Biochemist: Our target is an anti-sigma factor antagonist from Bacteroidaceae: MEIKIENTGDRIVVSLIGRLDTITVGELEQQVLPLLKAGTDMLFDCNGLEYISSSGLRLILLAHKKLSASEGRLALSNVAPSIKSIFDMTGFTSLLNFE

The starting binder is this nanobody: EVQLQESGGGLVQAGGSLRLSCAASGSGPRIVWAGWYRQAPGKQREVVAVILEGNLHLYVDSVKGRFTISRDNAKNTVYLQMNSLKPEDTAVYYCNVITQNPYLTVEWGKGTLVTVSS

Predicted starting complex, target first:
Amino acid sequence: MEIKIENTGDRIVVSLIGRLDTITVGELEQQVLPLLKAGTDMLFDCNGLEYISSSGLRLILLAHKKLSASEGRLALSNVAPSIKSIFDMTGFTSLLNFE
Amino acid sequence: EVQLQESGGGLVQAGGSLRLSCAASGSGPRIVWAGWYRQAPGKQREVVAVILEGNLHLYVDSVKGRFTISRDNAKNTVYLQMNSLKPEDTAVYYCNVITQNPYLTVEWGKGTLVTVSS
Repeated sequence: MEIKIENTGDRIVVSLIGRLDTITVGELEQQVLPLLKAGTDMLFDCNGLEYISSSGLRLILLAHKKLSASEGRLALSNVAPSIKSIFDMTGFTSLLNFE
Repeated sequence: EVQLQESGGGLVQAGGSLRLSCAASGSGPRIVWAGWYRQAPGKQREVVAVILEGNLHLYVDSVKGRFTISRDNAKNTVYLQMNSLKPEDTAVYYCNVITQNPYLTVEWGKGTLVTVSS
């Protein structure tokens, strides 16, 4: 899995490329957690995201909860239909912000 | 395959309490996530609360402080404790569970009606 992080001044963009699973979720968590400061506007760009496991879903919801609780925001973009279907099936779509 | 049975719904006065239960039966993969959802007449189904692996809880803002999701792994049962009920909480409540083996699958219950009278 490849993770690219860009701070544009207004927003932190985290590009996810490959598989977000039990093997890779720890690396993403280590890079993202320090960035979950109060008021942070974060975007997960999912253009290259091919697969997500239950541990990956958990990390996304955890980041969403932390940012929402601290006057920040998490959004997701470019979610492929196969990945979006997982969010729809799990009922998580209405908890998350999509752009 | 996992089968779900909700119970605990009924008629209650505003300010009252109910506890919903969602019993999972059958031989299947480990349940990694569970949730409660509701659908009021004429509205779309909405999330109420979810409980994730590692005891991570999320609630919709309208129920925070009033509702508590929990689970009992020994009984394979997920609960929704609903306190300080309001007429706008009136809906059919559904539970679901998410299992993984090796792919994520979602199982839905049939629903239990909660009616809160003013």

How does it sit?

Structural biologist: All structures and binding outcomes here are computed predictions, not assay results. Numbering runs sequentially along each chain, with no antibody scheme.

The nanobody covers a mostly helical patch. Its CDR1 residue Trp33 lies against target Ser54, Leu57, Leu61 and Phe92, while the CDR2 backbone hydrogen-bonds to target Arg58 and Lys65. Framework Tyr37 bonds to the backbone of target Thr90, and CDR3 reaches target Tyr51, Ser54, Met89 and Thr90.

Biochemist: Asn101, in CDR3, has no lasting target contact. True or false: N101I strengthens binding.

Structural biologist: False; predicted binding is essentially unchanged. Isoleucine finds no steady partner either, so the starting design stays.

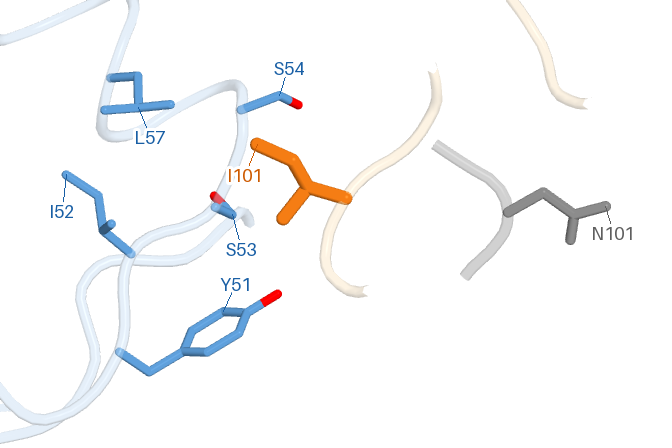
N101I near target Tyr51, Ser54 and Leu57, with the old binder overlaid on the new pose (old side chain gray, new orange, target residues blue). These views use one predicted model apiece and draw its polar contacts as dashes; the discussion ignores those that don't recur across predictions.

Biochemist: CDR3's Ile98 rests on target Thr90. True or false: the I98E mutant would outperform the best design so far.

Structural biologist: False, it is predicted to underperform, and cannot be placed reliably. A carboxylate probably suits this largely nonpolar spot poorly.

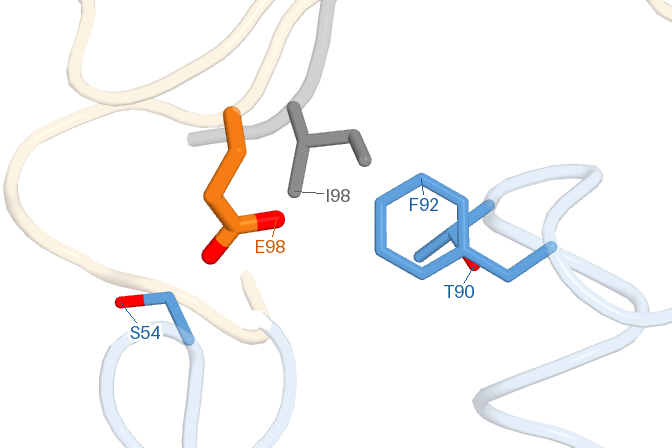
I98E with target Ser54, Thr90 and Phe92.

Biochemist: Take V50R, L58I, N96R and V106I together. In CDR2, Val50 meets target Phe92 and Leu95, and Leu58 meets target Lys65. In CDR3, Asn96 grazes target Thr90 and Val106 contacts target Met89. Weaker or stronger?

Structural biologist: Far weaker, by prediction, with no dependable binding geometry. Bulky, charged arginines beside a hydrophobic surface are plausible culprits, but no change is isolated.

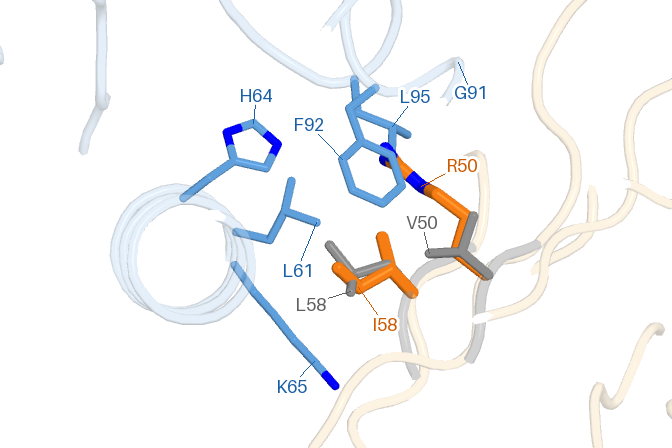
V50R and L58I, overlaid on the earlier pose, with target Lys65, Phe92 and Leu95.

Biochemist: Now W33T, H57S, N101I and P102A. Binder Trp33 has that broad contact around target Leu57 and Phe92, and the backbone of CDR2's His57 bonds to target Lys65. Binder Asn101 is free, and Pro102 skims target Tyr51. Beneficial, detrimental or neutral?

Structural biologist: Beneficial in the predictions, and this becomes the best design so far. The pose shifts. Binder Thr33 grazes target Thr90, Ser57 and Ala102 keep their predecessors' contacts, and Ile101 meets target Ile86. Binder Tyr37 switches its bond to the target Gly91 backbone, while Gln100 loses its bonds to target Tyr51 and the Ser54 backbone. N101I alone was neutral, so perhaps removing tryptophan lets the binder resettle where isoleucine is useful, but the credit belongs to the set.

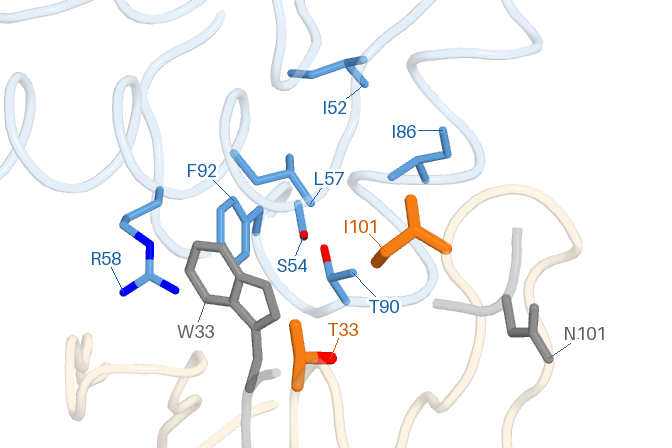
W33T and N101I with target Ser54, Ile86, Thr90 and Phe92.

Biochemist: Binder Leu58 now lies against target Leu61, His64, Lys65 and Leu95. Suppose L58F were present. Would this be a poorer binder?

Structural biologist: Yes, a much poorer one is predicted, and its placement becomes uncertain. The rigid ring probably needs more room than is available.

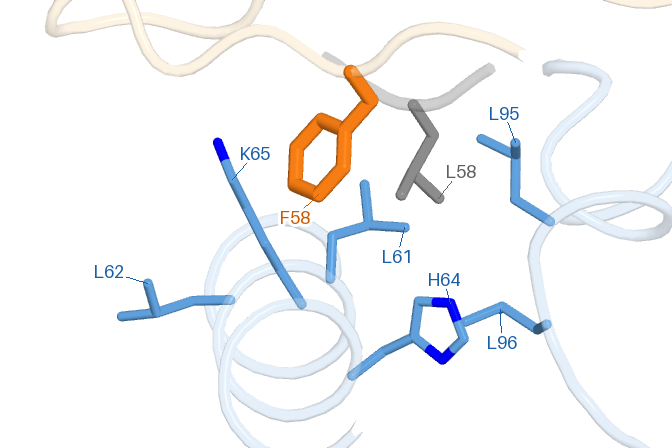
L58F with target Leu61, His64, Lys65 and Leu95.

Biochemist: CDR3's Leu104 covers target Ser85, Ile86 and Met89. What would you anticipate from L104S?

Structural biologist: Essentially no change in predicted binding. Serine only brushes target Met89, so the lost packing seems dispensable here. Leucine stays.

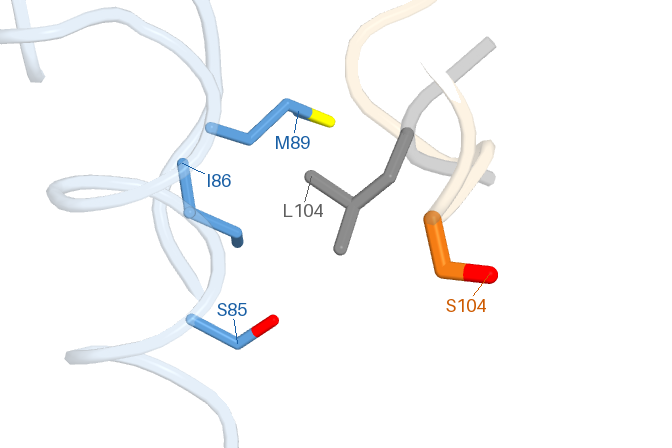
L104S with target Ser85, Ile86 and Met89.

Biochemist: Binder Asn96 now just reaches target Met89. True or false: N96S strengthens binding.

Structural biologist: False; modelled binding weakens. Serine has no steady contact, binder Tyr37 and Gln100 revert to their starting hydrogen bonds, and binder Leu52 leaves target Leu57 and Phe92. Asparagine may indirectly support the shifted pose.

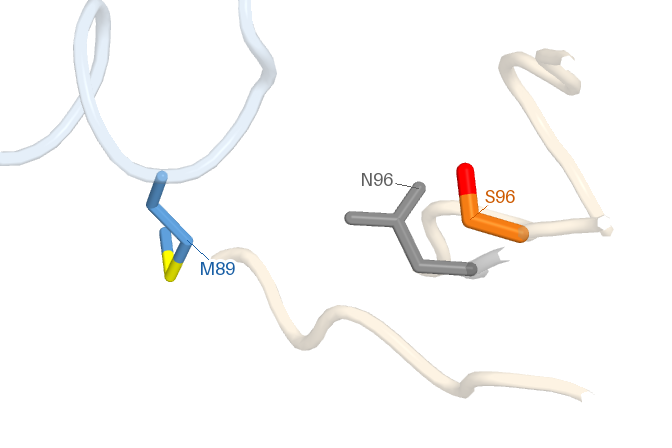
N96S with target Met89.

Biochemist: The backbone of CDR2's Glu53 bonds to target Arg58, and binder Ile98 contacts target Met89 and Thr90. Would E53L with I98Y outperform the best design so far?

Structural biologist: No, it is predicted to underperform badly. Binder Leu53 loses the bond, and Tyr98 keeps only target Thr90. Removing a negative charge near arginine could hurt, as could the ring's bulk.

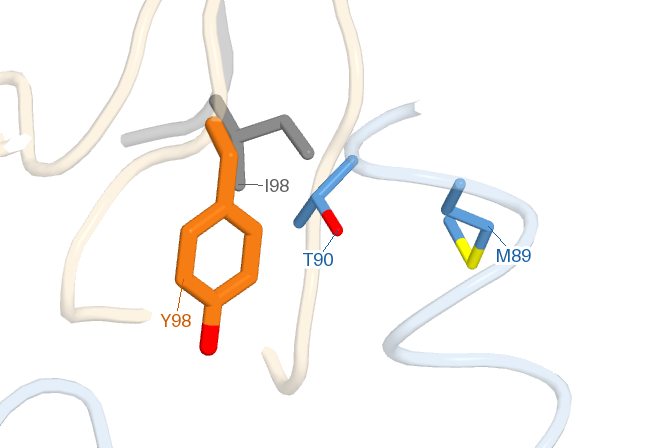
I98Y with target Met89 and Thr90.

Biochemist: Back to binder Leu58, against target Leu61, His64, Lys65 and Leu95. Would L58G bind more weakly or more strongly?

Structural biologist: More strongly, the predictions suggest, and it is carried forward. Glycine only skims target Leu61 and Leu95. Framework Val47 moves from target Leu95 to Gly91, and binder Ala102 settles against target Tyr51. Removing the side chain may relieve crowding or let the backbone adjust.

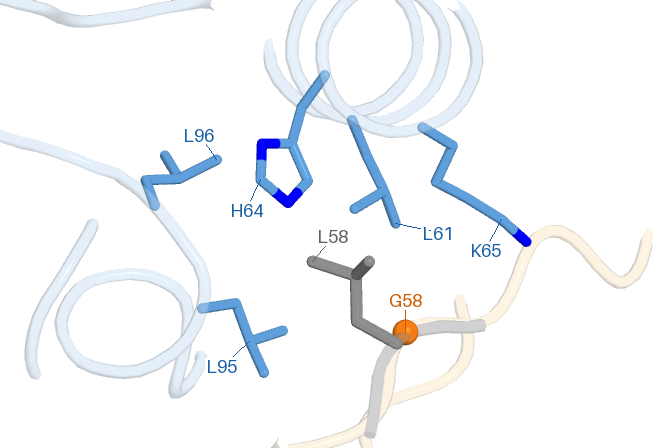
L58G with target Leu61, His64, Lys65 and Leu95.

Biochemist: CDR1's Val32 grazes target Ser54, and binder Ile101 contacts target Ser54 and Ile86. Choose a label for V32H with I101L: beneficial, detrimental or neutral.

Structural biologist: Detrimental, as computed. Binder His32 gains a hydrogen bond to target Ser54, but Leu101 loses target Ile86, and some packing elsewhere goes too. The new bond apparently cannot compensate.

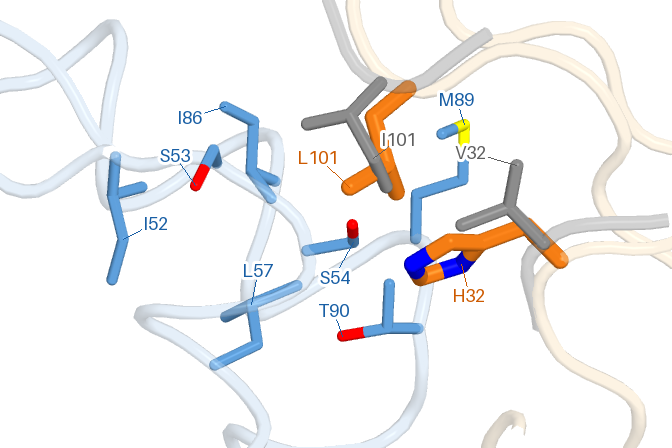
I101L and V32H with target Ser54 and Ile86.

Biochemist: CDR3's Tyr103 has no steady target partner. Would Y103R make a poorer binder?

Structural biologist: No, it is predicted to be about as good. Arginine also stays clear, presumably in solvent, and is not adopted.

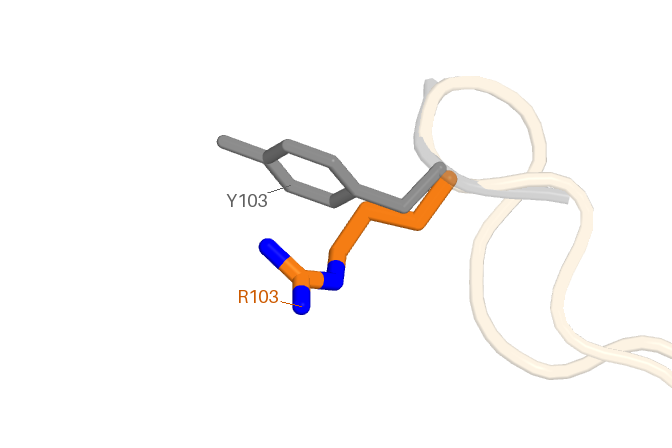
Y103R, with no target residue close enough to draw.

Biochemist: In CDR1, Gly28 makes no lasting contact and Thr33 grazes target Thr90. What would you anticipate from G28N with T33I?

Structural biologist: A predicted improvement, and both are kept. Binder Ile33 sits against target Thr90 while Asn28 stays free, although binder Val50 and Leu52 shed some contacts. Replacing a hydroxyl with hydrocarbon plausibly improves the fit, but the two changes are not separated.

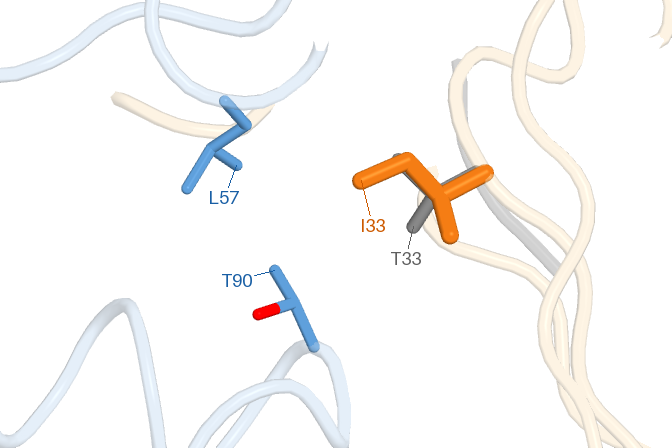
T33I with target Leu57 and Thr90.

Biochemist: Binder Gly58 lightly touches target Leu61 and Leu95. True or false: G58Y strengthens binding.

Structural biologist: False; predicted binding gets far weaker. Tyrosine contacts target Leu61, His64, Lys65 and Leu95, but binder Tyr37 loses its bond to target Gly91. Glycine beats leucine here and both aromatics fare badly, so bulk probably pushes the binder out of its preferred seat.

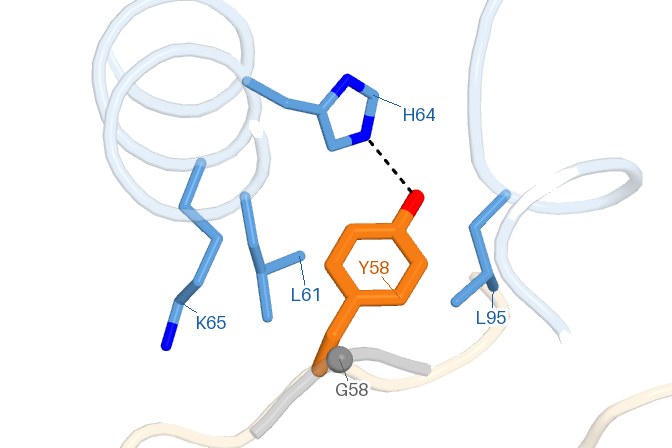
G58Y with target Leu61, His64, Lys65 and Leu95.

Biochemist: Binder Gln100 now lacks a regular partner. True or false: Q100D would outperform the best design so far.

Structural biologist: False, the predictions have them roughly tied. Aspartate is equally unengaged, which probably explains the tolerance. Glutamine stays.

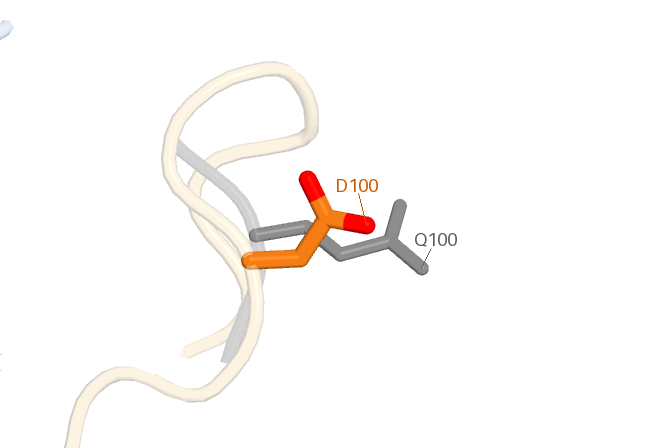
Q100D, with no target residue close enough to draw.

Biochemist: Consider L56N, Y59F, I98P and I101Y. In CDR2, Leu56 spans target Arg58, Leu61 and Leu62, and Tyr59 skims target Leu95. Binder Ile98 meets target Met89 and Thr90, and Ile101 meets target Ser54 and Ile86. Weaker or stronger?

Structural biologist: Far weaker is the prediction, with no trustworthy placement. Several aliphatic side chains at the interface are replaced at once, and proline may distort CDR3, so the blame cannot be assigned.

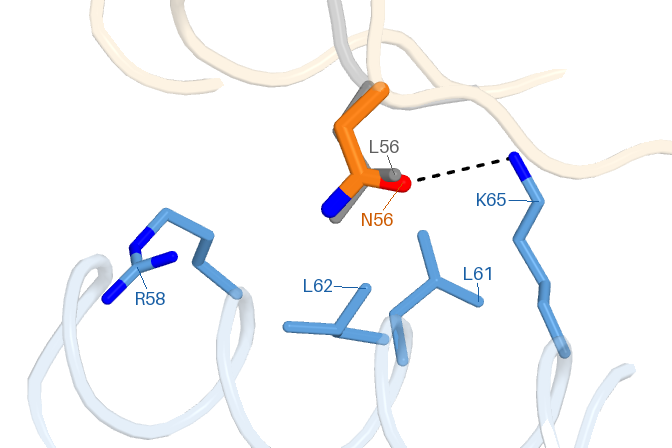
L56N with target Arg58, Leu61 and Leu62.

Biochemist: Y103R comes up again on the present design, where binder Tyr103 still has no steady contact. Beneficial, detrimental or neutral?

Structural biologist: Neutral again, as modelled. Arginine finds no partner here either, and tyrosine remains.

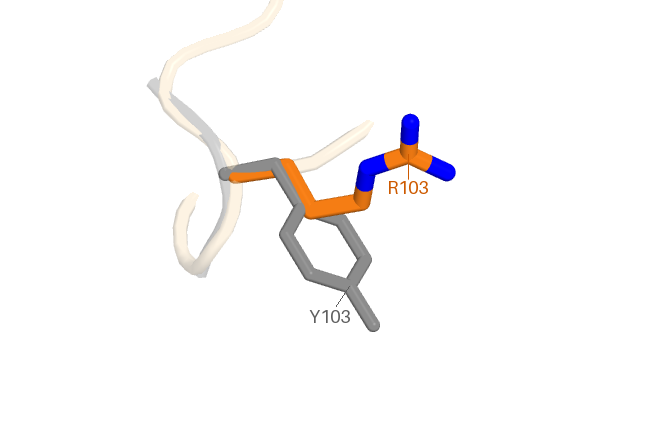
Y103R, with no target residue within drawing range.

Biochemist: CDR1's Ile31 makes no persistent contact. Suppose I31N were present. Would binding be poorer?

Structural biologist: No, it is expected to be about as good. Asparagine stays off the target too. Binder Leu52 regains target Leu57 without evident benefit, and isoleucine stays.

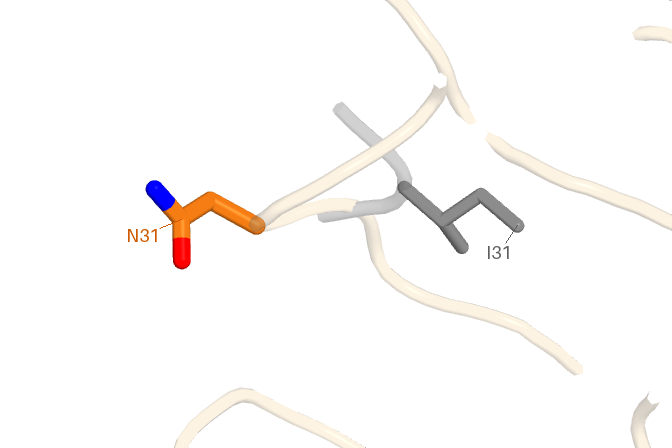
I31N, with the old binder overlaid on the new pose and no target residue close enough to draw.

Biochemist: Binder Val106 leans on target Met89. What would you anticipate from V106S?

Structural biologist: Essentially no change in computed binding. Serine only grazes that methionine, suggesting a peripheral contact. Valine is retained.

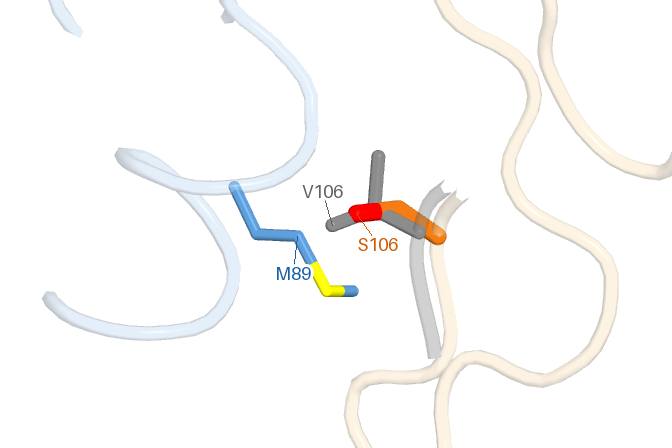
V106S with target Met89.

Biochemist: CDR2's Leu52 contacts target Arg58 and Phe92, and binder Leu104 contacts target Ile86 and Met89. True or false: L52F with L104V strengthens binding.

Structural biologist: False; predicted binding is far weaker. Binder Phe52 adds target Leu57 and Leu61, but Val104 loses target Ile86 and Ile98 loses target Met89. Since position 104 tolerated serine earlier, I suspect the ring wedges the surfaces apart, though that change is not isolated.

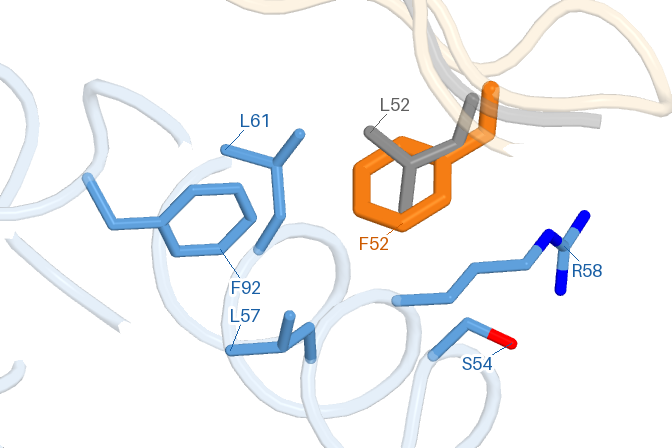
L52F with target Leu57, Arg58, Leu61 and Phe92.

Biochemist: Which design is best overall?

Structural biologist: The one carrying G28N, W33I, H57S, L58G, N101I and P102A. It has a confidently modelled interface and is predicted to bind far better than the start: EVQLQESGGGLVQAGGSLRLSCAASGSNPRIVIAGWYRQAPGKQREVVAVILEGNLSGYVDSVKGRFTISRDNAKNTVYLQMNSLKPEDTAVYYCNVITQIAYLTVEWGKGTLVTVSS

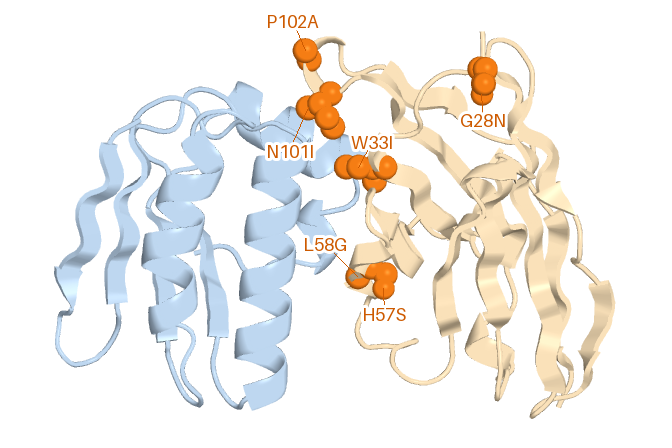
The final complex, with the target pale blue, the binder pale orange and side chains that differ from the start as orange spheres.

Biochemist: So what does this target want from a binder?

Structural biologist: The predictions favor medium-sized aliphatic side chains. Binder Ile33 and Ile98 meet target Thr90, with Ile98 also reaching Met89, and binder Ile101 meets target Ser54 and Ile86. Binder Val47, Val50, Leu52 and Leu56 cover target Gly91, Phe92, Leu95, Arg58, Leu61 and Leu62. Hydrogen bonds join binder Tyr37 to the target Gly91 backbone, and the binder Ser57 backbone to target Lys65.

On the binder, they also favor glycine at 58 and keeping Asn96, while positions 31, 100, 103, 104 and 106 each tolerate a polar replacement. They disfavor aromatics at 58 and glutamate at 98, and, less certainly because other changes came along, arginine at 50 or 96, phenylalanine at 52, and tyrosine or proline at 98. Above all, they argue against adding bulk to gain contacts at the expense of the neighboring fit.